A leucine on a helix of the target, a DUF2007 domain-containing protein from Flavobacteriaceae, lay at the centre of the site, ringed by nonpolar side chains of the starting nanobody. Every structure and binding outcome here was computed, and none was measured.

Target: MSEIREETVRIYTGPILMAEALVGRLEEIGIVPIVRDDQQNAIMFGSGSNYSDQIRVFVREDELVRAQPIADAFIAEIEE

Starting nanobody: ELQLVESGGGLVQAGGSLTVSCAASGRTSGIILAAWSRQAPGKERELVAGIYRKGTTLYADTVKGRFTISRDNAKNTLYLQMNSLKPEDTAMYYCAAVQRGPRGPGDYNMYWGQGTQVTVSG

The two are predicted to dock like this:
Amino acid sequence: MSEIREETVRIYTGPILMAEALVGRLEEIGIVPIVRDDQQNAIMFGSGSNYSDQIRVFVREDELVRAQPIADAFIAEIEE
Amino acid sequence: ELQLVESGGGLVQAGGSLTVSCAASGRTSGIILAAWSRQAPGKERELVAGIYRKGTTLYADTVKGRFTISRDNAKNTLYLQMNSLKPEDTAMYYCAAVQRGPRGPGDYNMYWGQGTQVTVSG
């Protein structure tokens, strides 16, 4: 078992443009999120051209209190 | 379908200014984020500036204080005013938009224009 005790929490999944916008907001307050491309969810026809639509954004657990309001505001804006 | 067409690129001296525009046509309702990205030769594409439906803006650190994103909703046009231009701003600038899709929450379509070249000499 590897020593992975600094937990991360996924706060967003979506198109690369949206993920980049959220990352930009978080970086303004000094949070550098981890960004991963979910290739399994992006490949509908065996093409890699769409995995930009399933970008996952993570922050460290100790960043969540500061990150949550920003992510909530971002999500509320896109869900209207 | 939503179509995006950029214009206003060109050659400009370092320290100069330039405005690029993006005209949206077709099905323009439901745009929740409009943005400018850029890509220089040999480099990865980067988000430059964005504006949300509610009007909130964001900027990359590399352009903050020099670039201003704005929009004119009556004209369906997105603008990027670029001041104090530097040679490292040389890139193809792409207009992009995220639009709510027809299948309801969580369904988004992403559209890109063909790009407009900005070249900063100096």

Numbering runs sequentially along each chain and follows no antibody scheme.

## Design 1: A96L and M110L

In the binder's CDR3, Ala96 touched that central leucine, Leu17, and Met110 covered target Pro15, Ile16 and Leu17. Against the target, A96L with M110L made for a worse predicted binder. No reliable pose emerged, so contacts could not explain the loss.

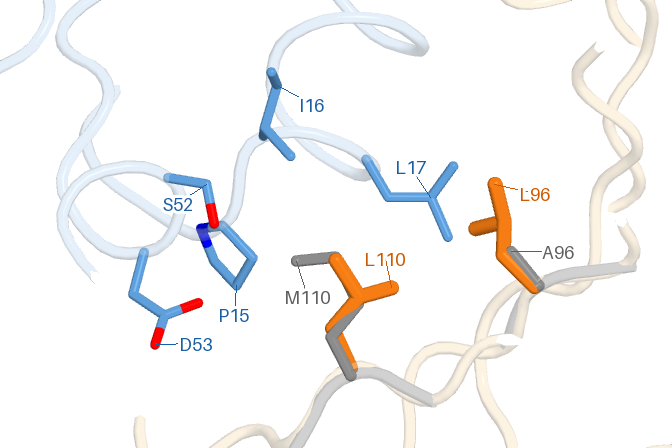
A96L and M110L laid onto the earlier pose near target Pro15, Ile16 and Leu17, with old side chains gray, new ones orange and target residues blue. Here and below, any dashes link polar atoms that lie close in one sampled model; the description keeps to bonds found in a majority of the models.

## Design 2: I32V and M110L

I32V shortened a CDR1 side chain resting on target Met18 and Ile78, while M110L again replaced the methionine over Pro15 to Leu17. With both introduced, predicted binding held steady. Val32 kept only target Ile78 and Leu110 only Leu17, but binder Tyr108 reached Met18, perhaps compensating.

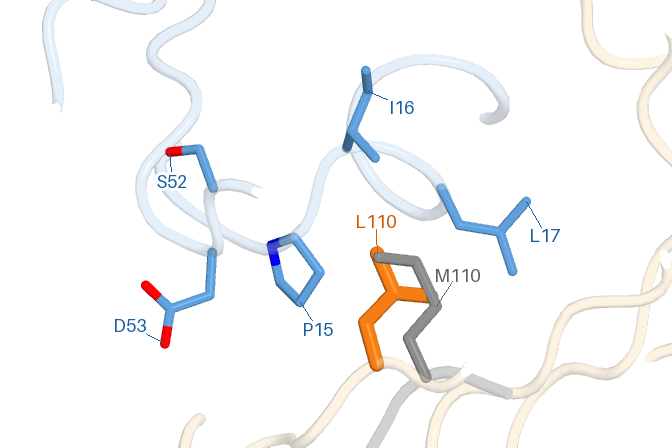
M110L beside target Pro15, Ile16 and Leu17.

## Design 3: K54V and V98F

Lys54 in CDR2 formed a salt bridge with target Glu80, and Val98 in CDR3 lay against Leu17 and Met18. The sequence containing K54V and V98F was predicted to bind more loosely. Its placement was uncertain, leaving lost charge and crowding as possible causes.

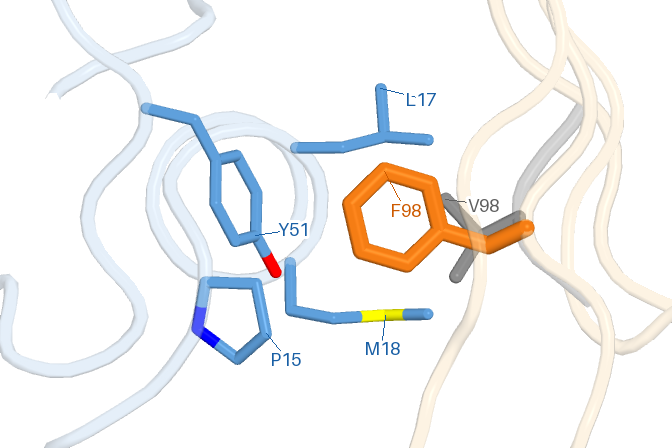
V98F beside target Leu17 and Met18.

## Design 4: I32V and Y52F

Binder Ile32 touched target Met18 and Ile78. Tyr52 in CDR2 met target Ala21, Arg25, Phe74 and Glu77, hydrogen-bonding to the arginine. With I32V and Y52F, the nanobody ranked above the start in predicted binding and became the running best. Phe52 traded target Ala21 for Ile78, Val32 only grazed its partners, and binder Lys54 lost its salt bridge. The hydroxyl appeared dispensable on this partly nonpolar patch, though neither edit was tested alone.

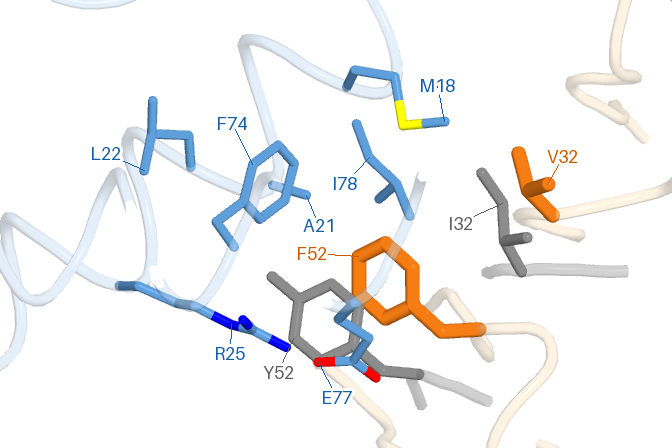
Y52F and I32V among target Met18, Arg25, Phe74 and Ile78.

## Design 5: Y108L

Tyr108 in CDR3 now leaned on target Ile78 and hydrogen-bonded to its backbone. Y108L made for an essentially unchanged binder in the prediction and was not kept. Leu108 settled on target Pro15, possibly an even exchange of contacts.

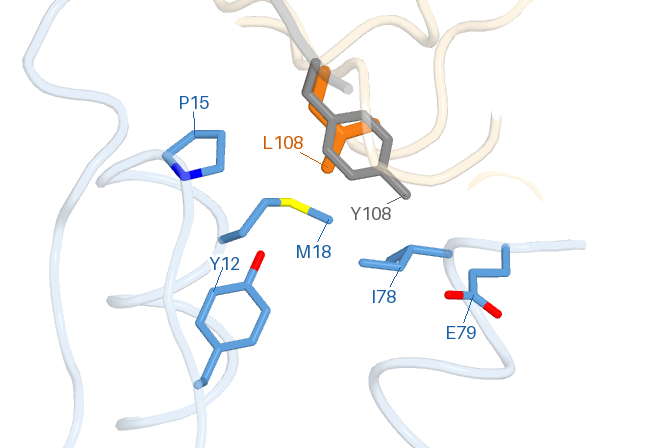
Y108L near target Pro15 and Ile78.

## Design 6: V32G and Y108R

Binder Val32 brushed target Met18 and Ile78, while Tyr108 bonded to the latter's backbone. Introducing V32G and Y108R gave looser computed binding. Arg108 touched target Ile78 and formed a salt bridge with Glu79, while Gly32 scarcely reached Ile78. The charge pair may not have repaid a more flexible CDR1 or the lost hydrogen bond.

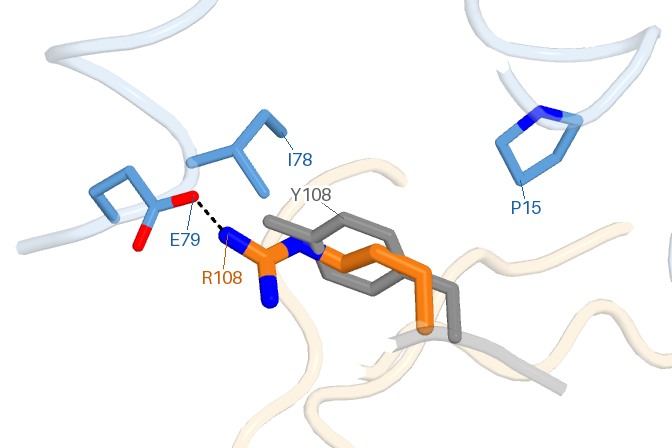
Y108R near target Ile78 and Glu79.

## Design 7: R53K and M110F

Arg53 in CDR2 hydrogen-bonded to the backbone of target Glu80, and binder Met110 touched Pro15, Ile16, Leu17 and Tyr51. The sequence containing R53K and M110F bound more loosely in the model. Lys53 found no lasting partner and Phe110 kept only target Tyr51, although binder Tyr111 reached Gly48. Either loss could have mattered.

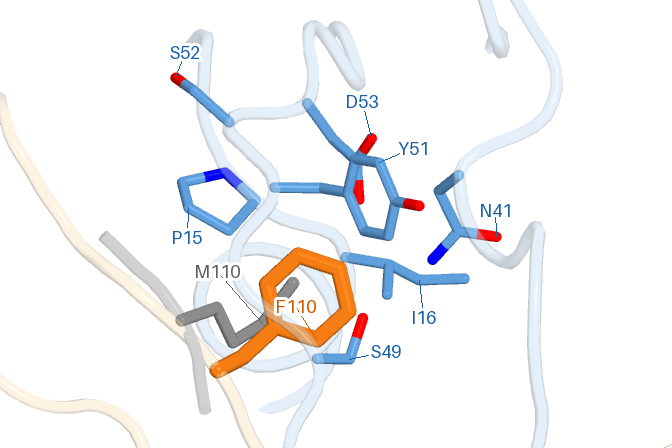
M110F near target Pro15, Ile16 and Tyr51.

## Design 8: V98W and M110F

Binder Val98 and Met110 both flanked target Leu17, the valine also touching Met18. With V98W and M110F, predicted binding fell far below that of the running best. No dependable pose was found; the large rings plausibly lacked room.

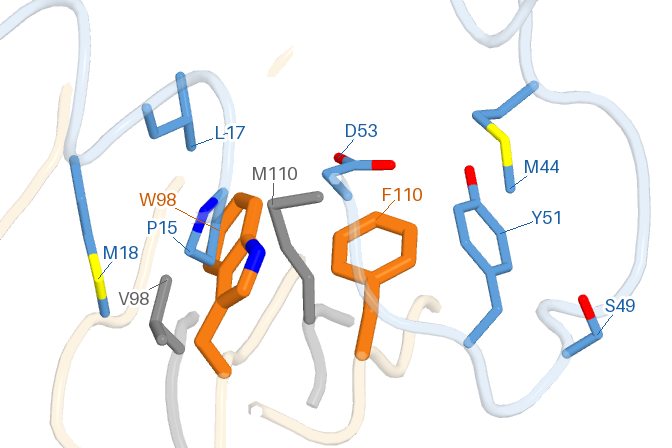
V98W and M110F around target Pro15, Leu17 and Met18.

## Design 9: L58V

Leu58 in CDR2 rested on target Ala21. L58V made for a better predicted binder and was carried forward. Val58 touched target Ala21 and Gly24, and binder Lys54 regained its salt bridge with Glu80, although binder Asp61 approached the like-charged Glu27. Alanine and glycine leave a helix face flat, and the shorter valine probably fitted it more closely.

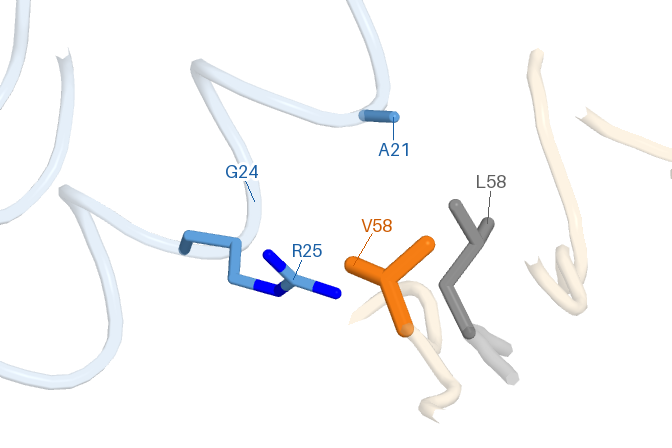
L58V against target Ala21, Gly24 and Arg25.

## Design 10: L33G and R53F

Leu33 in CDR1 covered target Leu17 and Met18, and binder Arg53 bonded to the Glu80 backbone. Once L33G and R53F were introduced, modelled binding was far looser. Gly33 made no stable contact, Phe53 lay on target Glu80 without the hydrogen bond, and binder Phe52 slipped off Phe74 and Glu77. Lost nonpolar cover and lost polar anchoring may both have contributed.

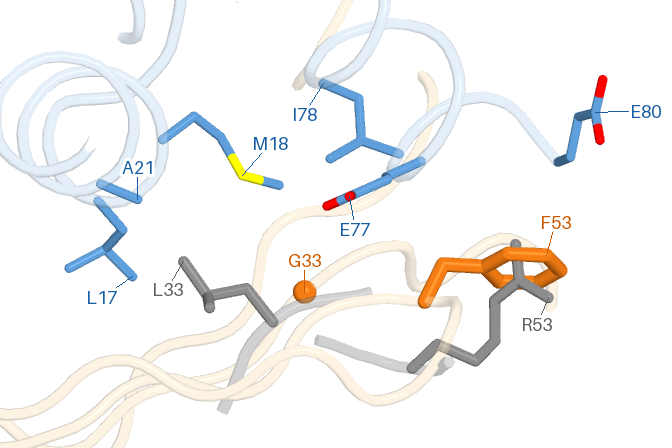
L33G and R53F with target Leu17, Met18 and Glu80.

## Design 11: A96Y and Y108V

Binder Ala96 touched target Leu17, while Tyr108 spanned target Pro15, Met18 and Ile78, hydrogen-bonding to Glu79 and the Ile78 backbone. The sequence containing A96Y and Y108V was expected to bind far more loosely. It had no trustworthy pose, so crowding at position 96 remained a conjecture.

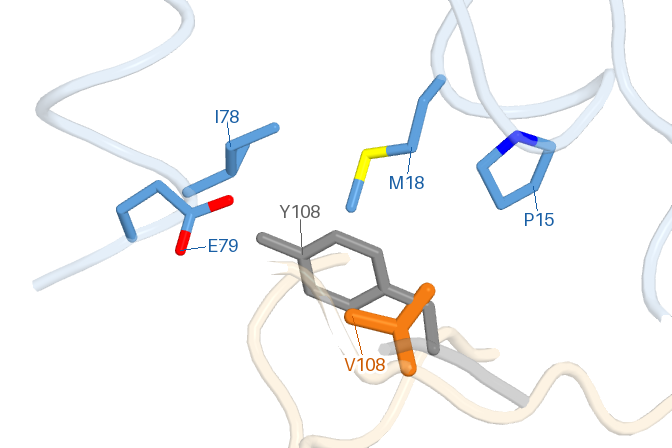
Y108V laid onto the earlier pose near target Pro15, Met18, Ile78 and Glu79.

## Design 12: M110F

Binder Met110 lay along target Pro15, Ile16 and Leu17. With M110F alone, the nanobody ranked far below the running best in predicted binding. Phe110 held only Pro15, and binder Ala96 and Trp112 lost Leu17, though Ala35 gained it. The rigid ring apparently disturbed the cluster around the central leucine.

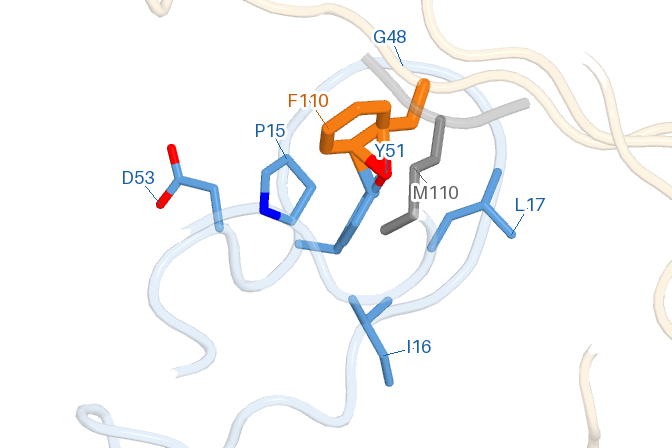
M110F beside target Pro15, Ile16 and Leu17.

## Design 13: F52L and M110Q

Binder Phe52 touched target Arg25, Phe74, Glu77 and Ile78, and Met110 still covered Pro15 to Leu17. F52L with M110Q made for a better predicted binder, the new running best. Leu52 gave up only Arg25, while Gln110 touched target Pro15 and Leu17 and hydrogen-bonded to the backbone of Ile16 and Leu17. Binder Leu33 also gained Ala21, and Arg53 the Glu77 backbone. A helix's first turn has unpaired backbone NH groups, which could suit glutamine's amide, but the edits were not separated.

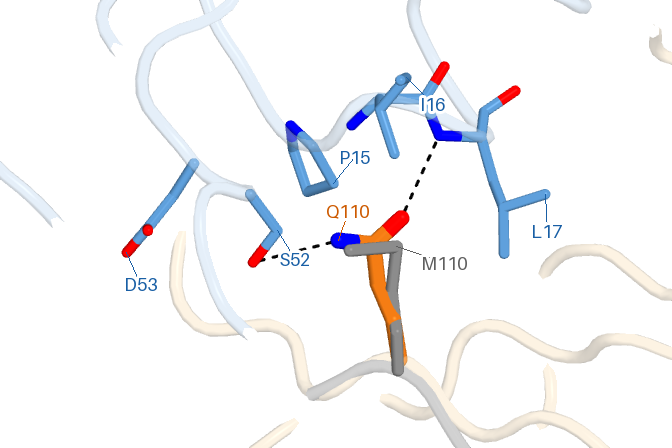
M110Q beside target Pro15, Ile16 and Leu17.

## Design 14: V32Y and L33M

In CDR1, Val32 touched target Met18 and Ile78, and Leu33 met Leu17, Met18 and Ala21. Introducing V32Y and L33M loosened predicted binding. Met33 kept the same partners, but Tyr32 lost Met18, and binder Arg100 lost its bond to the Ile78 backbone. Tyrosine may have been too bulky there.

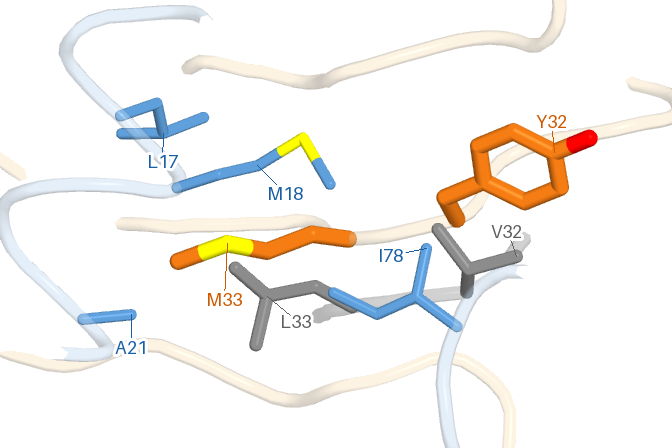
V32Y and L33M with target Leu17, Met18, Ala21 and Ile78.

## Design 15: L52F and V58L

Binder Leu52 sat on target Phe74, Glu77 and Ile78, and Val58 on Ala21, Gly24 and Arg25. The sequence containing the reversions L52F and V58L was computed to bind more loosely. Phe52 retained the leucine's partners, whereas Leu58 kept only Ala21. This agreed with design 9 on valine, without settling the contribution of position 52.

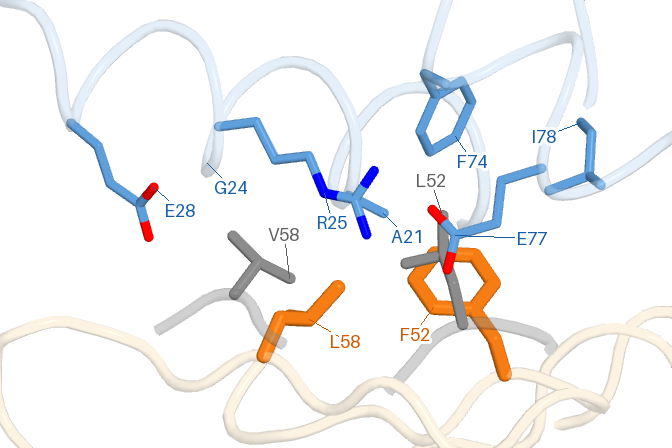
L52F and V58L with target Ala21, Gly24, Arg25 and Phe74.

## Design 16: L52H and R53N

Binder Leu52 covered target Phe74, Glu77 and Ile78, while Arg53 bonded to the backbone of Glu77 and Glu80. With L52H and R53N, the prediction placed the binder far below the running best. His52 kept only Ile78, Asn53 hardly reached the target, and binder Lys54 lost Glu77. Added polarity at 52, shorter reach at 53, or both probably unseated CDR2.

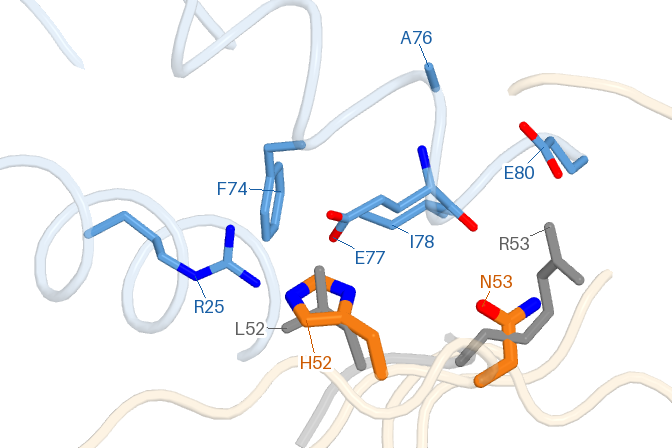
L52H and R53N near target Phe74, Glu77, Ile78 and Glu80.

## Design 17: A96I and A97T

In CDR3, Ala96 pressed on target Leu17 and Ala97 grazed it. A96I with A97T made for a far worse predicted binder. The contacts were unchanged and offered no explanation, though branched side chains might have strained the base of the loop.

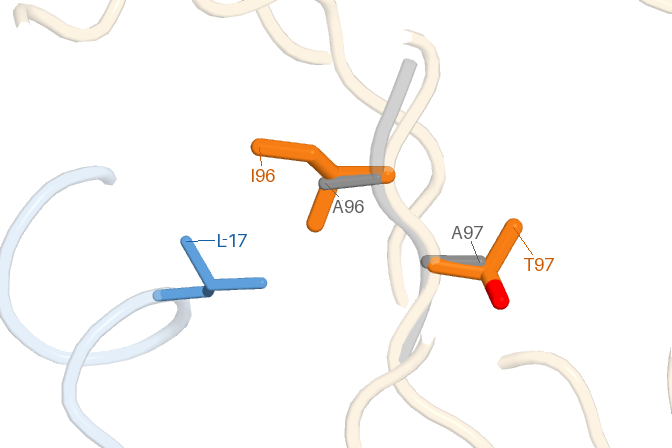
A96I and A97T beside target Leu17.

## The final design and the target's preferences

Design 13 was the overall best, carrying I32V, Y52L, L58V and M110Q. It ranked far above the start in predicted binding, with a moderately confident interface.

Final nanobody: ELQLVESGGGLVQAGGSLTVSCAASGRTSGIVLAAWSRQAPGKERELVAGILRKGTTVYADTVKGRFTISRDNAKNTLYLQMNSLKPEDTAMYYCAAVQRGPRGPGDYNQYWGQGTQVTVSG

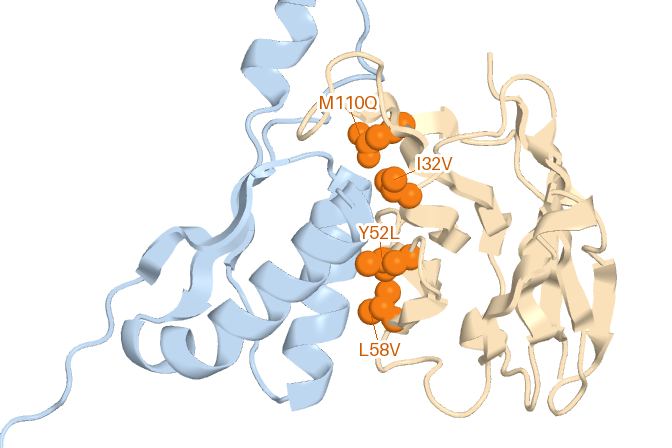
The final complex, with the target pale blue, the binder pale orange and side chains that differ from the start as orange spheres.

The predictions favored a close nonpolar collar around target Leu17 and Met18, built from binder Val32, Leu33, Ala96, Val98 and Trp112, with glutamine at 110 to meet the target backbone. In CDR2 they favored a nonpolar residue at 52 against target Phe74 and Ile78, a long hydrogen-bond donor at 53, and compact valine at 58. Framework Arg45 paired with target Glu20 but was never varied, and binder position 108 tolerated leucine.

The clearest thing to avoid was phenylalanine at 110. Designs with larger residues at 96 or 98, glycine at 32 or 33, tyrosine at 32, or a replacement for Arg53 were also predicted to bind worse, although each of those changes came with a second edit.